Minibinder variants against a Eubacteriales flavodoxin-like domain

The binder covered an exposed hydrophobic helical patch, flanked by basic side chains, and a neighbouring group of loops on a flavodoxin-like domain-containing protein from Eubacteriales. It was an 81-residue minibinder whose three helices met the patch while its C-terminal tail lay among the loops. All structures and mutation effects were inferred by computation, not measured.

Target sequence: MKTAVAYYSLGGTTRSYARAEAKARNADLIELTPKTPYNRFTAFVRGCPEAVKQKAVALDGMPLFVGYDRVVLMAPVWAGYPAPVFNSAVELLPPGTEVEVILVSGSGNSEKSRAKVRLQIKKRGCTLTAQRDIRASR

Starting binder sequence: QRYGPYTKEELERYVAYVREFRRVEEPQRDAEDFGPEGFDGGLEAGRLVERALDPEASDGERARLLARLDAIMLYHLDGSA

Co-folded model of the target and the binder:
Amino acid sequence: MKTAVAYYSLGGTTRSYARAEAKARNADLIELTPKTPYNRFTAFVRGCPEAVKQKAVALDGMPLFVGYDRVVLMAPVWAGYPAPVFNSAVELLPPGTEVEVILVSGSGNSEKSRAKVRLQIKKRGCTLTAQRDIRASR
Amino acid sequence: QRYGPYTKEELERYVAYVREFRRVEEPQRDAEDFGPEGFDGGLEAGRLVERALDPEASDGERARLLARLDAIMLYHLDGSA
Repeated sequence: MKTAVAYYSLGGTTRSYARAEAKARNADLIELTPKTPYNRFTAFVRGCPEAVKQKAVALDGMPLFVGYDRVVLMAPVWAGYPAPVFNSAVELLPPGTEVEVILVSGSGNSEKSRAKVRLQIKKRGCTLTAQRDIRASR
Repeated sequence: QRYGPYTKEELERYVAYVREFRRVEEPQRDAEDFGPEGFDGGLEAGRLVERALDPEASDGERARLLARLDAIMLYHLDGSA
């Protein structure tokens, strides 16, 4: 099964876990970069509202998920939701792709958004096979 | 540390960003932006920064306001740095 680990990271913590996950799965590692970057201020004042609304944002480059049987999406949790780059990744998924979601946060708790993320993946025509959190240490 | 972990320039840029956010986004927001599943922490944070930049704020008051700001940001970003 050809697998990609696709991730967004603000400060590098999610990247560290994504690298480990890709290595463990022998998967390709794909970094997703927003065209308008976030810093701590803009992640909070712009990114959190975007995340709660599940808005997609423009990505830098042209990442593609064609040719993968499975995509593992990894992102931090902002205001209980995956960061907005996660929504952009969902819009890139070919319908029929198997999806795993792994969210990385200090609390390890994304319960607020779990049902909405599941619905989002289903509406894309994909199959969500795992949805879990990693409680990150710094 | 007059401004805690921030420089005055960083806080001024933050206030400018929040003011632009209010100008562009606040008039277009709906009830869900501020309801149980919405987000309103940016408005509270903006008020704290404006108070912390007040030239009449004491060093103790400023430190307390900036600690509150950092806590609010850390909470909503869930430790993402």

Each variant was made from the running best, initially the starting binder, and compared with it. All mutations were in the binder, and they were carried forward only where stated.

L77K replaced a leucine in the third helix that lay against target Ala43, Phe44 and Trp78. Its predicted effect on binding was strongly unfavorable. The variant could not be placed reliably on the target, probably because a charged side chain is costly to bury among those nonpolar groups.

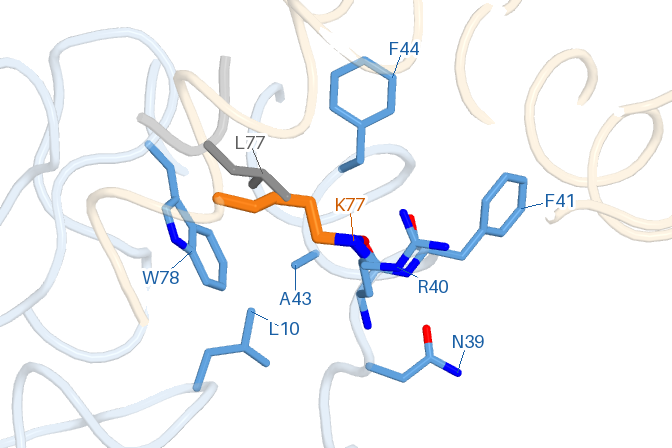
L77K, with the old side chain in gray, the new one in orange and target residues, including Ala43, Phe44 and Trp78, in blue. These views use one predicted model apiece and draw its polar contacts as dashes; the description keeps to bonds found in a majority of the models.

A81Y changed the last residue, whose backbone hydrogen-bonded to that of target Gly11. It was modelled as binding-neutral. The tyrosine kept that bond and also reached target Arg40, but a contact at a presumably mobile chain end may be worth little.

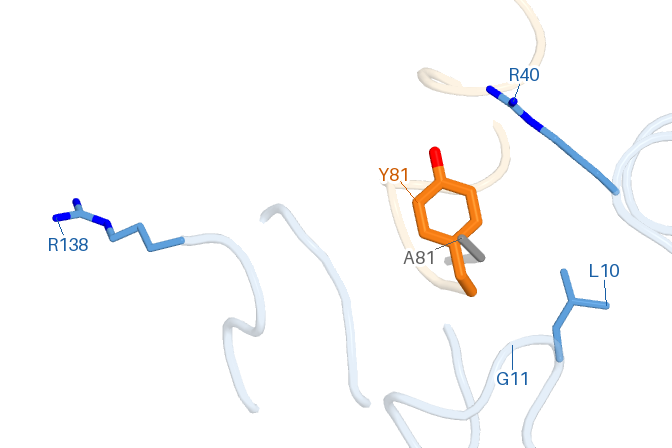
A81Y beside target Leu10, Gly11, Arg40 and Arg138.

Y17L altered a first-helix tyrosine that touched target Val45 and Arg46. Binding was expected to hold. The leucine met target Thr42 instead, binder Phe21 took up contact with target Val45, and binder Asp70 lost its salt bridge to target Arg40. These shifts may have roughly cancelled.

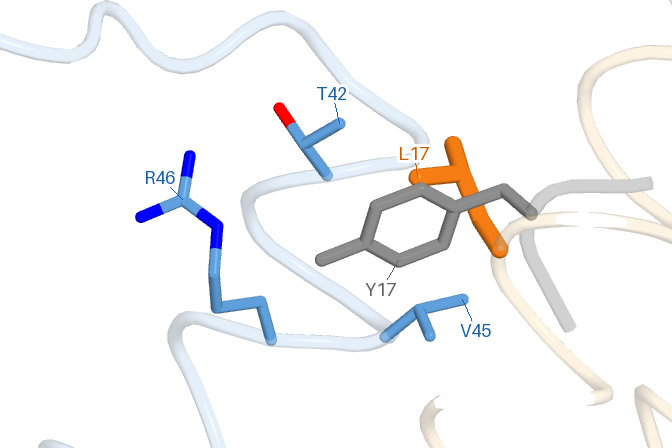
Y17L with target Thr42, Val45 and Arg46.

P36Q exchanged a second-helix proline that had no consistent contact with the target. Put simply, the binder was predicted to stick about as before. The glutamine also stayed clear of the target, which probably explains the tolerance, although binder Leu69 gained contact with target Phe41 and binder Leu77 lost it with target Phe44.

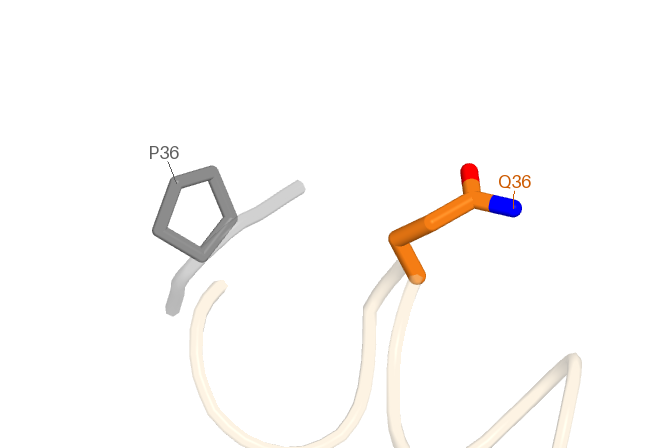
P36Q, with the old binder laid onto the new pose and no target residue near enough to draw.

L77W/S80W replaced the leucine against target Ala43, Phe44 and Trp78, and a tail serine that grazed target Leu10, Pro76 and Trp78. Together they compromised the computed affinity. No dependable bound arrangement emerged. Crowding by the large indole rings is plausible, but either could have been responsible.

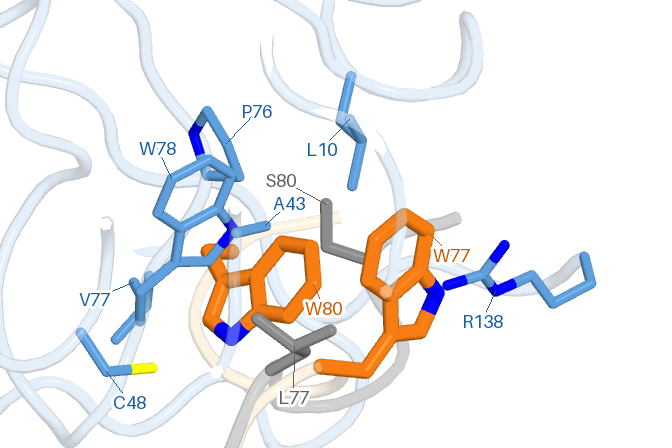
L77W/S80W laid onto the earlier design's pose, near target Leu10, Ala43, Pro76 and Trp78.

G35D/G42I replaced a loop glycine with no regular target contact and a second-helix glycine that only brushed target Phe44. The prediction for binding was strongly favorable, and this became the running best. Binder Asp35 touched target Val52 and formed a salt bridge with target Lys112, while binder Ile42 covered target Phe44, Val45 and Pro49. Binder Tyr6 also gained a hydrogen bond to target Arg40. Both charge pairing and the filling of a hydrophobic gap could have helped.

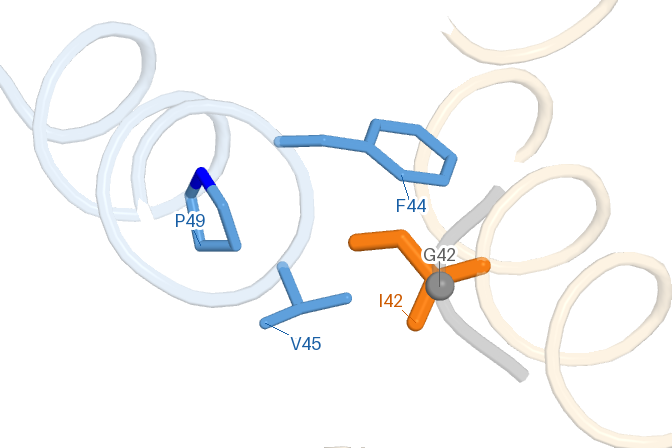
G42I with target Phe44, Val45 and Pro49.

E25K/I42V changed a first-helix glutamate salt-bridged to target Lys53, along with the isoleucine over target Phe44, Val45 and Pro49. The pair was a large predicted loss for binding. Binder Lys25 put a positive charge beside target Lys53, the shorter valine no longer reached target Pro49, and binder Asp35 lost touch with target Val52. Repulsion and thinner packing may both have contributed.

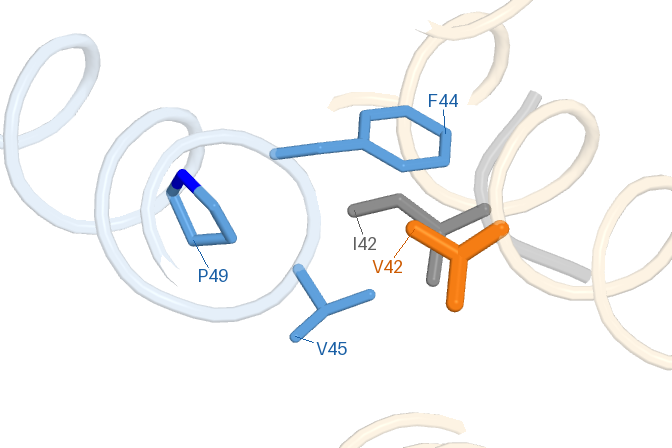
I42V with target Phe44, Val45 and Pro49.

I42Q changed that same isoleucine on its own. Binding was expected to stay about level. The glutamine lay against target Phe44 and hydrogen-bonded to its backbone, while binder Asp33 paired with target Lys53 and binder Tyr6 lost its bond to target Arg40. New polar interactions may have offset the lost packing, so the position did not appear to require a purely hydrophobic residue.

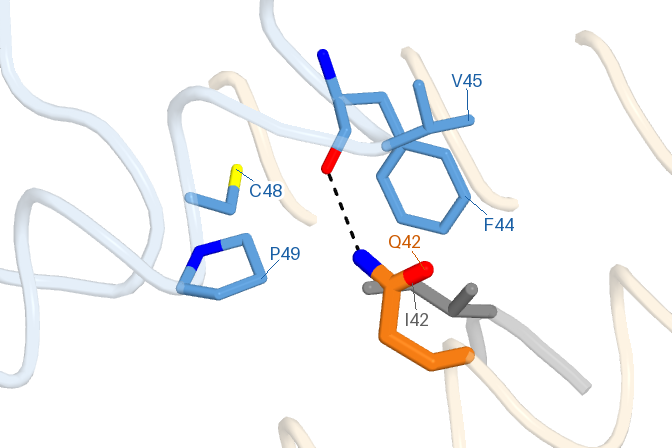
I42Q among target Phe44, Val45, Cys48 and Pro49.

Y6S/A81V replaced the loop tyrosine hydrogen-bonded to target Arg40 and the terminal alanine, whose backbone now bonded to target Gly11 and Gly12. In short, the binder was predicted to stick less tightly. The serine made no lasting contact, and the valine only skimmed target Ser9, Leu10 and Thr13. Lost hydrogen bonds at either end of the chain could account for the decline.

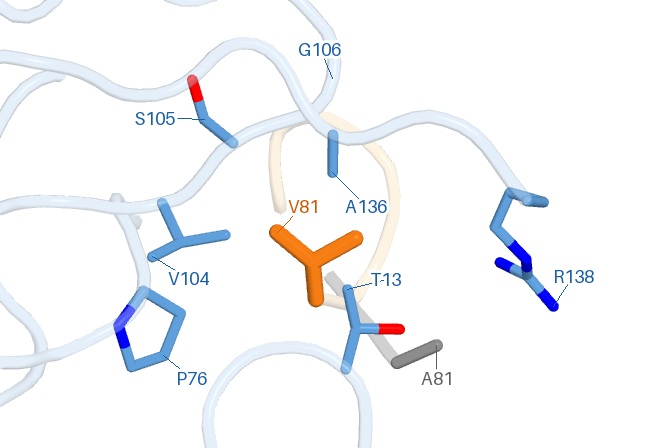
A81V near target Thr13, Pro76, Ser105 and Gly106.

F21Y/E25R altered a first-helix phenylalanine resting on target Pro49 and the glutamate paired with target Lys53. Introduced together, they lowered the modelled affinity. The tyrosine still met target Pro49, but the arginine brought like charge close to target Lys53, and binder Tyr6 and Ala81 lost their hydrogen bonds to the target. Repulsion was again a likely factor, though its effect was not isolated.

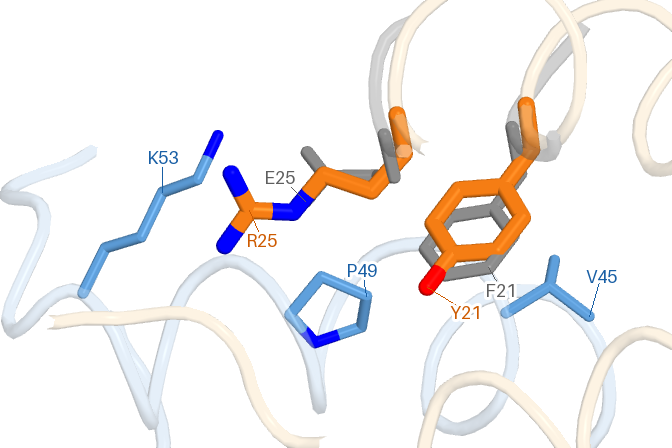
F21Y/E25R with target Val45, Pro49 and Lys53.

L69S/H76L changed two third-helix residues: a leucine on target Phe41, and a histidine that lay on target Phe44 and shared a backbone hydrogen bond with target Ala79. The computed effect on binding was strongly unfavorable. The serine lost hold of target Phe41, whereas the new leucine kept the histidine's contacts and added packing against target Ala79. The cost may have come from uncovering target Phe41, from losing the flat histidine ring, or both.

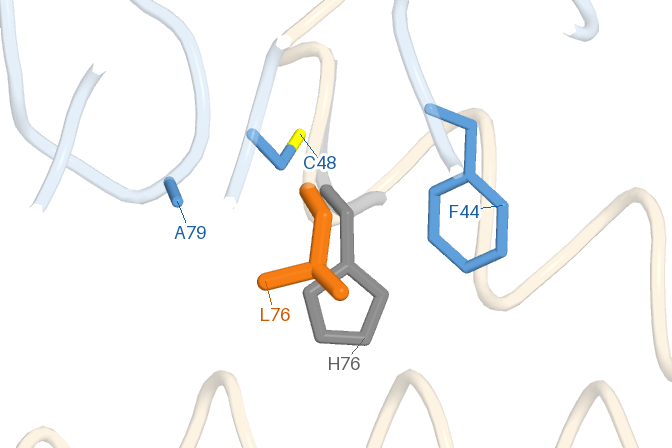
H76L beside target Phe44, Cys48 and Ala79.

Y17Q replaced the tyrosine that, in the running best, touched target Thr42 and Val45. It was a predicted gain for binding and was carried forward. The glutamine lay against target Phe41 instead. Since leucine had made little difference here in the starting binder, a flexible polar side chain may suit this edge of the patch, but the contacts alone do not explain the gain.

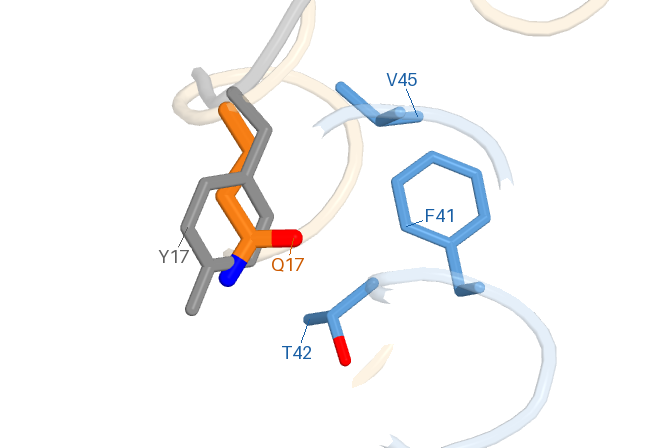
Y17Q with target Phe41, Thr42 and Val45.

I42L/H76I exchanged the isoleucine over target Phe44, Val45 and Pro49 and the histidine by target Phe44 and Ala79. Binding was expected to fall sharply. The leucine lost target Val45, while the new isoleucine kept the backbone bond and touched target Phe44, Cys48 and Ala79. Binder Tyr6 and Tyr14 gained contacts too, so the amount of contact does not explain the fall. Side-chain shape at either position may have mattered more.

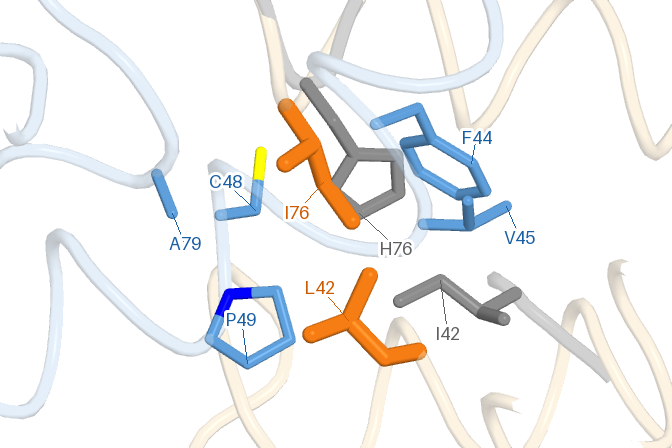
I42L/H76I among target Phe44, Val45, Cys48, Pro49 and Ala79.

Y14F/G38L changed a first-helix tyrosine on target Phe41 and a second-helix glycine with no persistent target contact. Put simply, the binder was predicted to stick more tightly, and it became the running best. Binder Phe14 spanned target Phe41 and Phe44, binder Leu38 reached target Cys48, Pro49 and Ala79, and binder Gln17 picked up target Val45. Burial of more nonpolar surface is the likely reason, though neither mutation was tried alone.

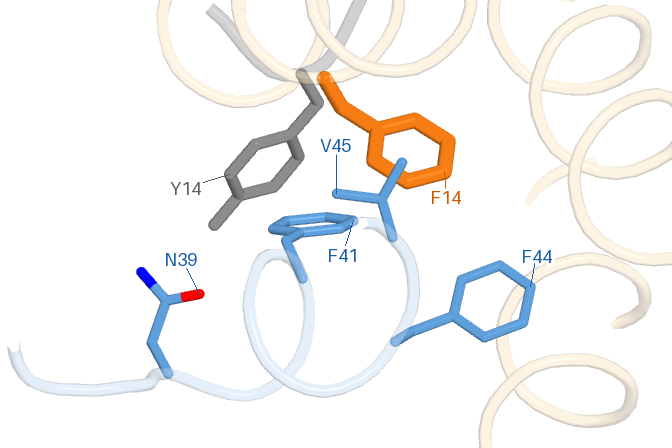
Y14F near target Phe41, Phe44 and Val45.

L77V/D78Q replaced the leucine on target Ala43, Phe44 and Trp78, and a tail aspartate hydrogen-bonded to target Ser105, Gly106 and Ser107. The computed affinity was roughly conserved. The valine kept the leucine's partners, and the glutamine still bonded to target Gly106 and Ser107, with its backbone now paired to target Val77. Each apparently preserved enough of the original chemistry, one nonpolar and the other hydrogen-bonding.

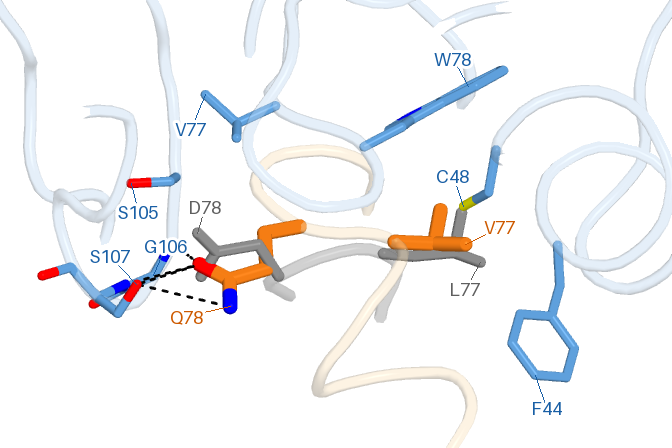
L77V/D78Q with target Phe44, Val77, Trp78, Ser105, Gly106 and Ser107.

F14L/H76F altered the phenylalanine across target Phe41 and Phe44 and the histidine by target Phe44 and Ala79. The predicted effect on binding was neutral. The leucine touched only target Phe41, while binder Phe76 lay against target Phe44 and Ala79 and kept the backbone bond. Alongside the variants with leucine or isoleucine at binder position 76, this suggests a flat ring fits there, although each carried a second mutation.

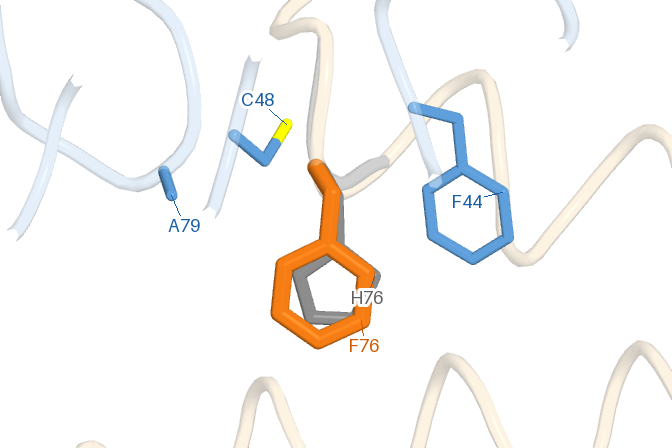
H76F beside target Phe44, Cys48 and Ala79.

E25F/I72Q replaced the glutamate paired with target Lys53 and a third-helix isoleucine on target Phe44. The pair was modelled as binding-neutral. The phenylalanine rested on target Pro49 and Lys53, and the glutamine made only glancing contact with target Phe44. Binder Gln28 and Asp33 supplied a hydrogen bond and a salt bridge to target Lys53, which may have compensated for the missing glutamate.

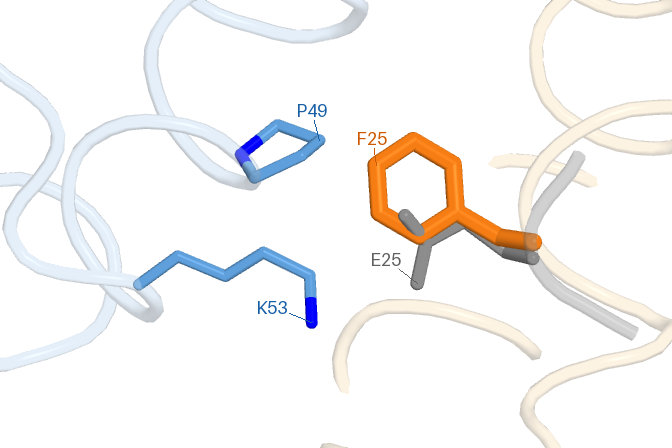
E25F with target Pro49 and Lys53.

The best design overall carried Y14F/Y17Q/G35D/G38L/G42I. Its predicted binding was far better than that of the starting binder, and its interface was modelled with confidence.

Final binder sequence: QRYGPYTKEELERFVAQVREFRRVEEPQRDAEDFDPELFDGILEAGRLVERALDPEASDGERARLLARLDAIMLYHLDGSA

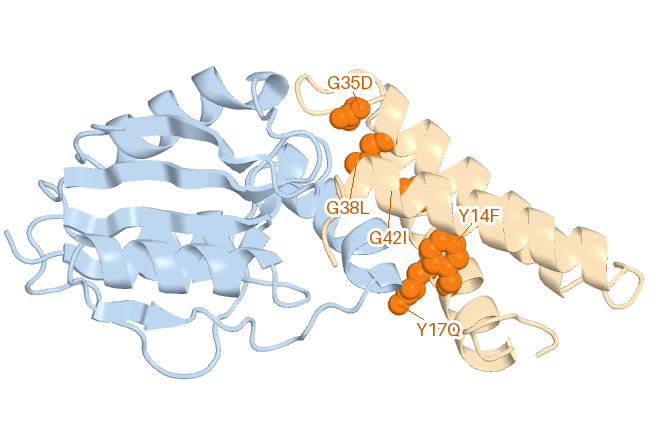
The final complex, with the target in pale blue, the binder in pale orange and side chains that differ from the start as orange spheres.

The predictions favored broad, mostly nonpolar cover of target Phe41, Phe44, Val45 and Pro49, supplied by binder Phe14, Phe21, Leu38, Ile42, Leu69, Met73 and Leu77. On the binder, they favored side chains over glycine at positions 35, 38 and 42, with isoleucine or glutamine at 42. They also preferred glutamine at 17, a ring at 76 and a moderately sized aliphatic residue at 77. Around this core, the favored design offered binder Asp70, Glu25 and Asp35 to target Arg40, Lys53 and Lys112, respectively, with hydrogen bonds from binder Tyr6, Asp78 and the tail backbone.

The clearest thing to avoid in the binder was lysine at 77. The predictions also disfavored variants with positive charge at 25, valine or leucine at 42, aliphatic residues at 76, serine at 6 or 69, valine at 81, or tryptophans at 77 and 80, though these cautions all rest on paired mutations.